Biochemist: The target is a gammaproteobacterial protein of the glyoxalase/bleomycin resistance/dioxygenase family, possibly a single domain of it.

Target sequence: MNPSAVLIHVPDVAKGLEWYKKAFPDAVTVYYPEFNFTILDLNGFSLEIVQADEKVCSGKSGTVLYWSVASLPVALAHFETLGAHLYRGPIDIENGLSMCQVEDPFGNLIGIRGATASPEP

Starting 66-residue minibinder: RRLHVYTFGYRRNKKTGGWDVRPAGGDSDDLSADPPEVRSFARHAPELLPDDAEFVTVILLQFDDQ

Here is the predicted structure of the unmutated complex.
Amino acid sequence: MNPSAVLIHVPDVAKGLEWYKKAFPDAVTVYYPEFNFTILDLNGFSLEIVQADEKVCSGKSGTVLYWSVASLPVALAHFETLGAHLYRGPIDIENGLSMCQVEDPFGNLIGIRGATASPEP
Amino acid sequence: RRLHVYTFGYRRNKKTGGWDVRPAGGDSDDLSADPPEVRSFARHAPELLPDDAEFVTVILLQFDDQ
């Protein structure tokens, strides 16, 4: 069994996709003209931006997904430049790592874990 | 390039006010088999959970050549 995809629910798919393309710049955009549908491919793992509605919407409860990054302060600054904001943390943990949660502009949480990193500039 | 997925369940312990951890992808003792950086993450993840939740799932995505 291999992980395949995560669905991120947003109120506007075009705006959500544009934001997530900038947030995950290493993702390869794959467009399916037959359905006018776009995914963000991260080395065989799909990040899919889908329409929220009353029954399924963006939110901060249930499951928190964490992405591994090279440097936590660099990634946090990257997300903040894009209009996300720090929601919880950061906290330092063992092995020279830190972790936090940011809120995307749509109300979803993005977890990140990475090196505590070199000193801040 | 291989993607590793680690899944952890955290249940609020009403008696202590803390959190009980259960790896959802394995058994009750599978934290000892995880890499040190994954075990460290699992121990600290509850520090970033809401006080009013009873159960939260946390998923860590890790590429093995990062």
């Amino acid at each position: 069994m291999n992980p395949s995809a995560v669905l991120i629910h947003v109120p506007d798919v075009a705006k959500g996709l544009e934001w997530y393309k900038k947030a995950f710049p290493d993702a390869v955009t794959v467009y399916y003209p037959e359905f006018n549908f776009t995914i963000l491919d991260l080395n065989g793992f799909s990040l899919e931006i889908v329409q929220a509605d009353e029954k399924v919407c963006s939110g901060k409860s249930g499951t928190v997904l964490y992405w591994s990054v090279a440097s936590l302060p660099v990634a946090l600054a990257h997300f903040e430049t894009l209009g996300a904001h720090l929601y919880r943390g950061p906290i330092d943990i063992e092995n020279g790592l830190s972790m936090c949660q940011v809120e995307d502009p749509f109300g979803n949480l993005i977890g990140i874990r990475g090196a505590t990193a070199s000193p801040e500039p | 390039r291989r993607l590793h997925v680690y899944t952890f369940g955290y249940r609020r312990n009403k008696k202590t006010g803390g959190w009980d951890v259960r790896p959802a992808g394995g058994d009750s003792d599978d934290l000892s088999a995880d890499p040190p950086e994954v075990r460290s993450f699992a121990r600290h993840a509850p520090e970033l959970l809401p006080d009013d939740a009873e159960f939260v799932t946390v998923i860590l995505l890790q590429f093995d050549d990062q």

Where does it sit?

Structural biologist: The binder's third strand pairs with target residues G62 to S68, while its helix lies across target R88, I91, I93, E94 and M99. All structures and binding effects here are computer predictions, not measurements.

Biochemist: What does A45Q+F55V+Q62D do?

Structural biologist: Helix residue A45 grazes target M99. In the third strand, F55 has no regular partner and Q62 hydrogen-bonds to target R113. The design is inferior by the score, with no reliable pose. Aspartate could attract arginine but may be too short here, though any of the replacements could be responsible.

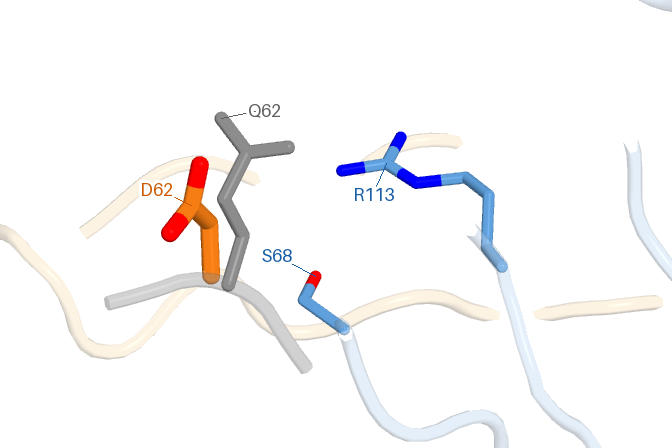
Q62D near target S68 and R113, with the old side chain gray, the new one orange and target residues blue. Throughout, dashed lines are the polar contacts of just the one model drawn; some don't hold up in repeat predictions, and the text doesn't count them.

Biochemist: And L3R+E37N+L48I+L61Q?

Structural biologist: The leucines all pack against the target: L3 on F45, L48 on R88, I91, M99 and C100, and L61 on F45, L65 and W67. Helix residue E37 skims target N95, L97 and R113. This is far inferior by the score, and its placement is uncertain. Putting polar groups against target F45 plausibly spoils a hydrophobic patch.

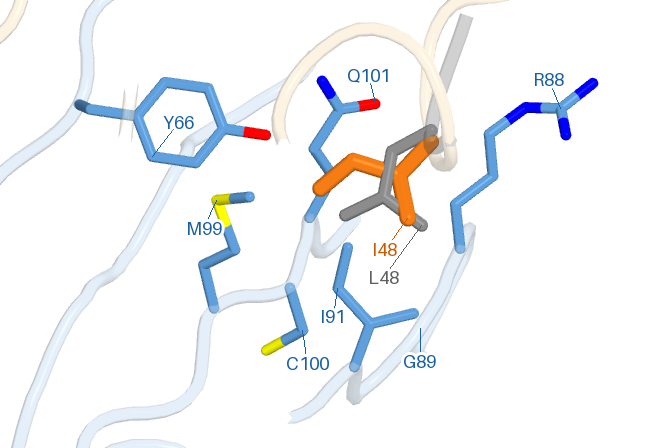
L48I among target R88, I91, M99 and C100.

Biochemist: How about T7I+S40A+A45Q+E54D?

Structural biologist: T7 and E54 make no lasting contact, S40 in the helix hydrogen-bonds to target E94, and A45 grazes target M99. Superior by the score, this becomes the working design. A40 keeps only packing on target E94, while Q45 packs against and hydrogen-bonds to target Y66. I7 and D54 gain no partners. Glutamine's reach may help, but its share isn't isolated.

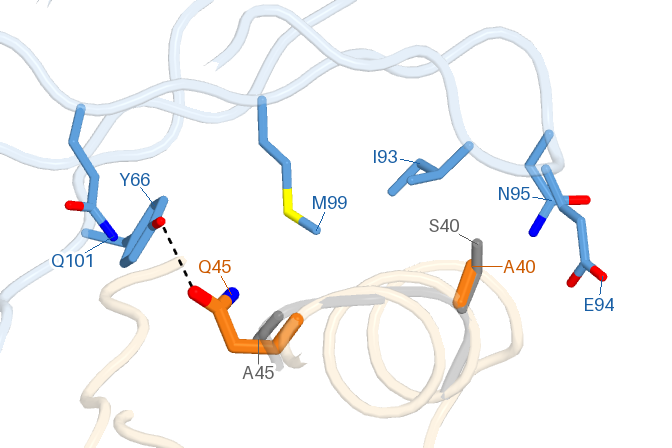
S40A+A45Q with target Y66, E94 and M99.

Biochemist: What happens with H44V+E47V+P50Q+Q66L?

Structural biologist: Helix residues H44 and E47 rest on target I93 and I91, and loop residues P50 and Q66 on target R88 and S68. The result is far inferior by the score, without a dependable pose. Valine branches close to the backbone and suits helices poorly, so these replacements may unsettle the helix.

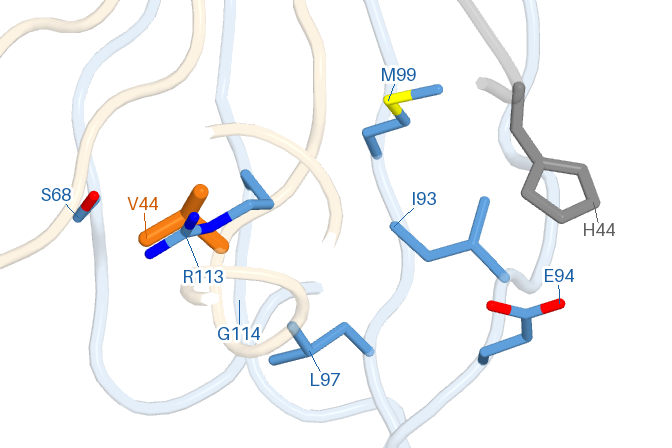
H44V, overlaid on the earlier pose, near target I93, E94 and M99.

Biochemist: And D29P+E37D+Q62D?

Structural biologist: Loop residue D29 has no regular partner, E37 skims target N95, L97 and R113, and Q62 bonds to that arginine. By the score it is far inferior, and no trustworthy pose emerges. Q62D recurs in an inferior design, suggesting that extra negative charge is no substitute for reach, although proline could also distort the loop.

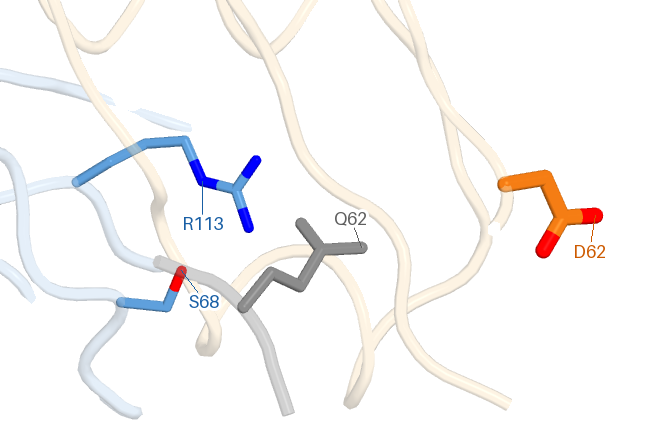
Q62D, overlaid on the earlier pose, beside target S68 and R113.

Biochemist: What about E37D+L49M+L60N?

Structural biologist: Besides E37's light contacts, loop residue L49 brushes target R88, and strand residue L60 packs on target Y66 and R113. The design comes out far inferior by the score. D37 packs on target L97, M49 still brushes target R88, and N60 trades its packing for a hydrogen bond to target R113. Backbone bonds from binder P36 to target N95 and binder L61 to target S68 disappear. The new bond probably cannot repay these losses.

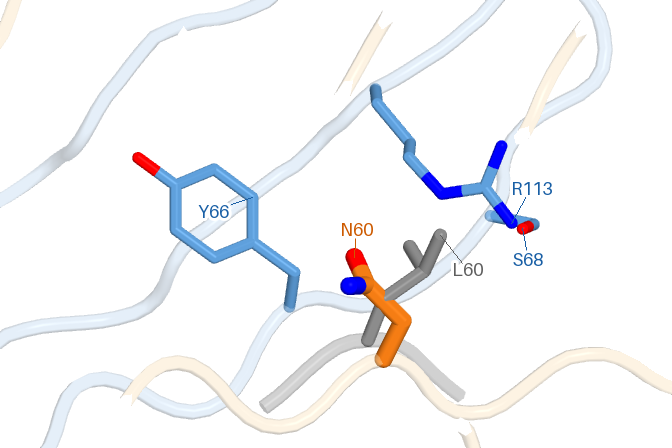
L60N with target Y66, S68 and R113.

Biochemist: And A40S+P50D+A53D?

Structural biologist: A40 sits against target E94 and P50 against target R88, while loop residue A53 is free. This ends up far inferior by the score, with its position unresolved. The starting design accommodates serine at 40, so I suspect the loop aspartates, especially the one displacing a rigid proline.

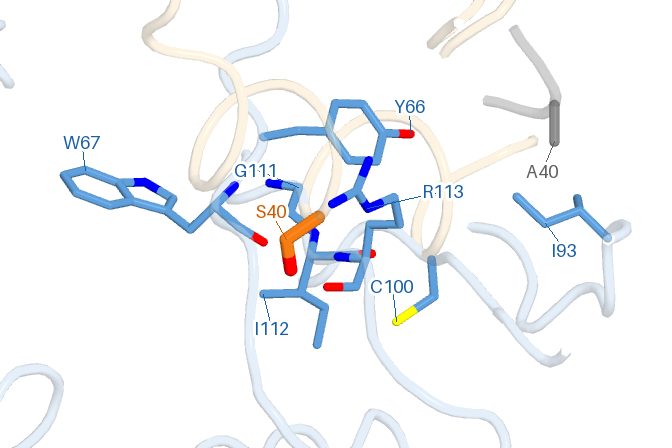
A40S, overlaid on the earlier pose, with target Y66, I93 and R113.

Biochemist: How does L48V+T57S+V58F fare?

Structural biologist: L48 nestles among target R88, I91, M99 and C100. T57 pairs with the backbone of target G62 and V64 and packs on T63, while binder V58 touches target Y66. It is far inferior by the score, and the pose is unreliable. Valine may underfill leucine's site, serine favors strands less than threonine, and phenylalanine may crowd the tyrosine.

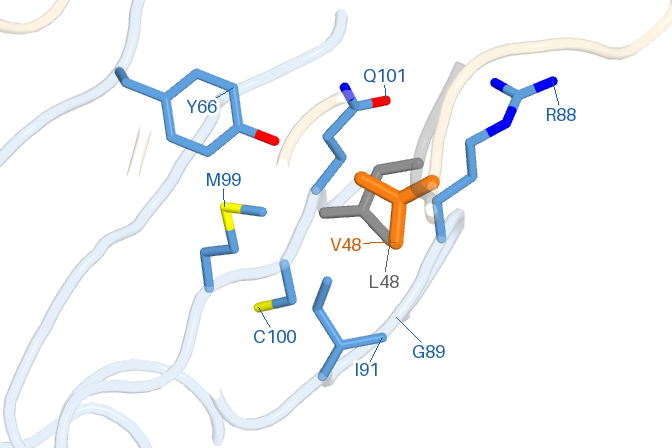
L48V facing target R88, I91, M99 and C100.

Biochemist: And E37R+R43V+V58L+L61F?

Structural biologist: E37 lies close to target R113, and helix residue R43 forms a salt bridge with target E94. V58 meets target Y66, and L61 meets target F45, L65 and W67. The design proves far inferior by the score and has no convincing pose. Valine cannot form the salt bridge, R37 may repel the target's arginine, and bulkier strand residues may not fit.

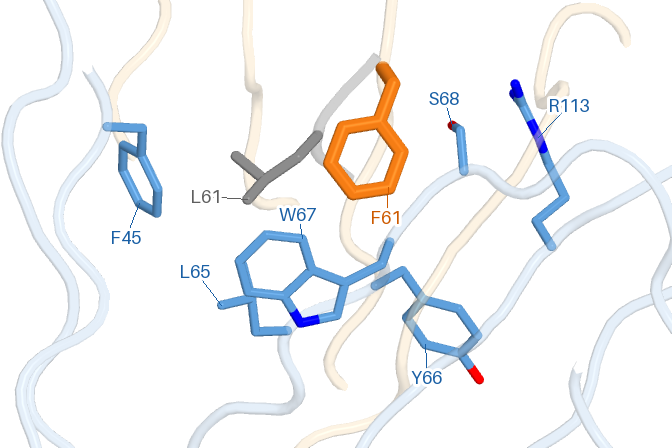
L61F, overlaid on the earlier pose, among target F45, L65 and W67.

Biochemist: What comes of D34M+F55V+F63W?

Structural biologist: Neither loop residue D34 nor F55 has a regular partner, and F63, at the third strand's end, packs on target N43. The combination is superior by the score and becomes the working design. W63 now packs on target W67, V55 brushes target G62, and M34 stays free. Binder P36 loses its backbone bond to target N95. The larger aromatic surface against another tryptophan is a plausible, unproven explanation.

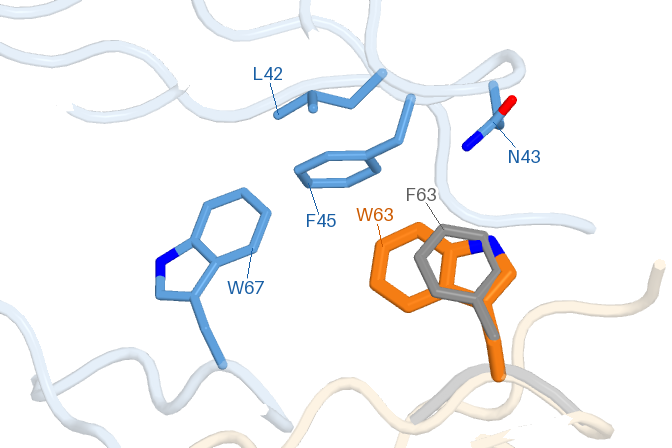
F63W near target L42, N43, F45 and W67.

Biochemist: And Q45S+E47K+V56I?

Structural biologist: Q45 bonds to target Y66, E47 packs on target I91, and strand residue V56 grazes target G62. By the score it is level, so the working design stays. S45 swaps target Y66 for packing on M99, K47 still lies on target I91, and I56 packs on target G62. Position 47 may contribute through its carbon chain more than its charge.

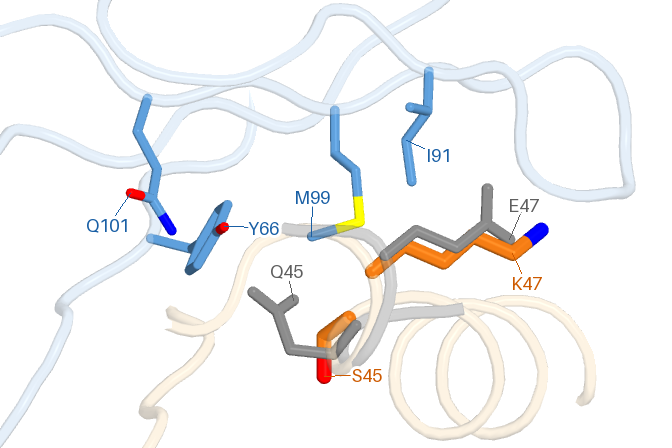
Q45S+E47K with target Y66, I91 and M99.

Biochemist: What about R1S+Q45N+Q66N?

Structural biologist: The terminal residues R1 and Q66 brush target N43 and S68, and Q45 has its bond to target Y66. This is essentially tied by the score and isn't carried forward. Both termini lose contact, and N45 only grazes target Y66 and M99. The tyrosine bond again seems dispensable.

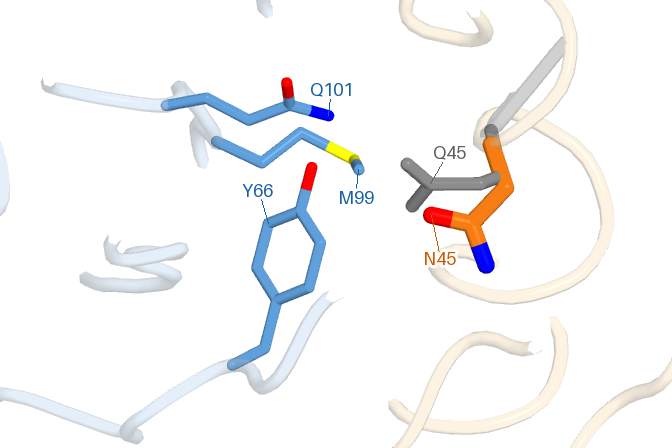
Q45N beside target Y66, M99 and Q101.

Biochemist: And P36G+E37W+L48I+L60I?

Structural biologist: In the helix, P36 and E37 lightly touch the region around target N95, and L48 packs around target M99, its backbone bonding to target R88 and Q101. L60 rests on target Y66 and R113. The outcome is far inferior by the score. G36 and I60 keep their predecessors' contacts, and W37 packs on target R113. I48 loses target C100 and the backbone bonds, and binder P50 leaves target R88, despite added contacts elsewhere. Isoleucine's branching may misalign this end of the helix, and glycine may loosen the other.

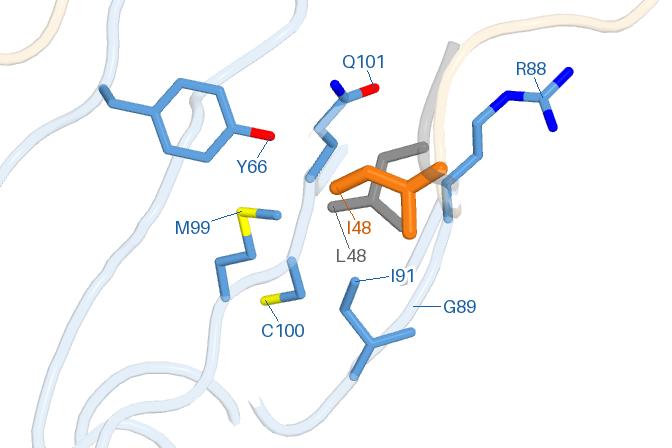
L48I with target R88, I91, C100 and Q101.

Biochemist: What does G9E+P23A+D30T give?

Structural biologist: These sit in the first strand, the second strand and a loop, all without lasting target contact. The design is superior by the score and takes over as the working design. The new residues also lack partners, but binder D27 gains a hydrogen bond to target N2, and binder Q45 packs on target M99. Removing glycine and proline from strands may steady the fold, though the contacts don't establish why it improves.

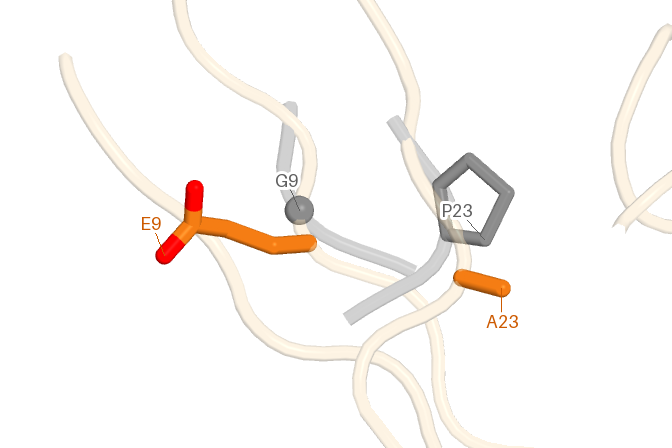
G9E+P23A, with no target residue close enough to draw.

Biochemist: And E37P+R43E+L60I+L61A?

Structural biologist: E37 now packs on target L97, and R43 pairs with target E94. L60 covers target Y66 and R113, and L61 target F45, L65 and W67. Far inferior by the score, this design cannot be placed reliably. E43 would face a like charge, and alanine would leave much of the hydrophobic patch uncovered.

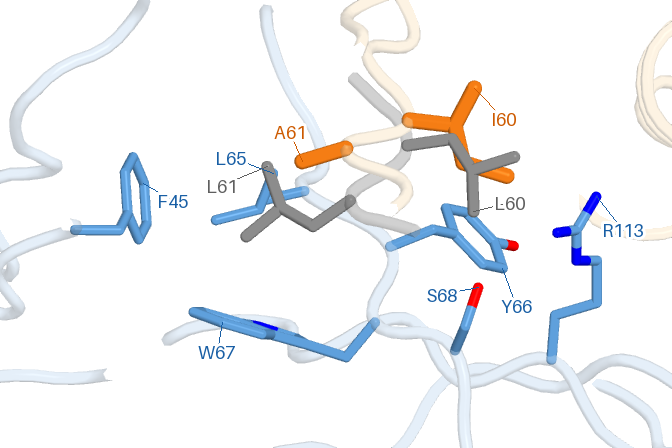
L61A+L60I with target F45, L65, Y66, W67 and R113.

Biochemist: How about D27Q+E37D+A40Q?

Structural biologist: D27 bonds to target N2, E37 packs on target L97, and A40 on target E94. It is far inferior by the score. Q40 hydrogen-bonds to target E94 and packs on I93, D37 makes a backbone bond to target R113, and Q27 only grazes target N2. Meanwhile, binder Q45 leaves target M99, and backbone bonds from L48 to target R88 and L61 to target S68 vanish. A larger residue at 40 or a shorter one at 37 may shift the whole binder.

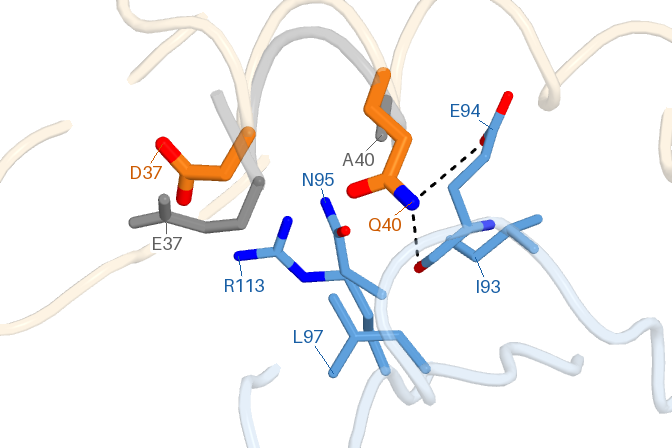
A40Q+E37D near target I93, E94, L97 and R113.

Biochemist: Which design is best overall?

Structural biologist: The one combining T7I+S40A+A45Q+E54D, D34M+F55V+F63W and G9E+P23A+D30T. It is far superior to the start by the score, with a confidently predicted interface.

Final sequence: RRLHVYIFEYRRNKKTGGWDVRAAGGDSDTLSAMPPEVRAFARHQPELLPDDADVVTVILLQWDDQ

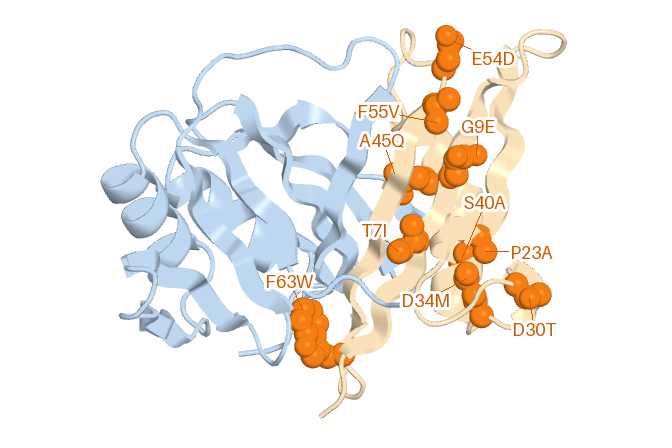
The whole final complex, with the target pale blue, the binder pale orange and side chains differing from the start as orange spheres.

Biochemist: So what does this target want?

Structural biologist: The predictions favor a binder strand, T57 to L61, paired with the target's backbone. They favor leucine at 60 against target Y66 and R113, leucine at 61 on the target's F45, L65 and W67 patch, glutamine at 62, and probably tryptophan at 63.

Along the binder's helix, they favor glutamate at 37, a small residue at 40, and arginine at 43 opposite target E94. F41, H44 and L48 cover the surface around target I93 and M99, followed by P50 against target R88. Positions 45 and 47 tolerate some variety, and strand-friendly residues away from the interface may help.

Avoid reshaping the leucines at 48, 60 and 61, or trading packing and backbone pairing for a new side-chain hydrogen bond. Since replacements always come in groups, each preference remains an inference.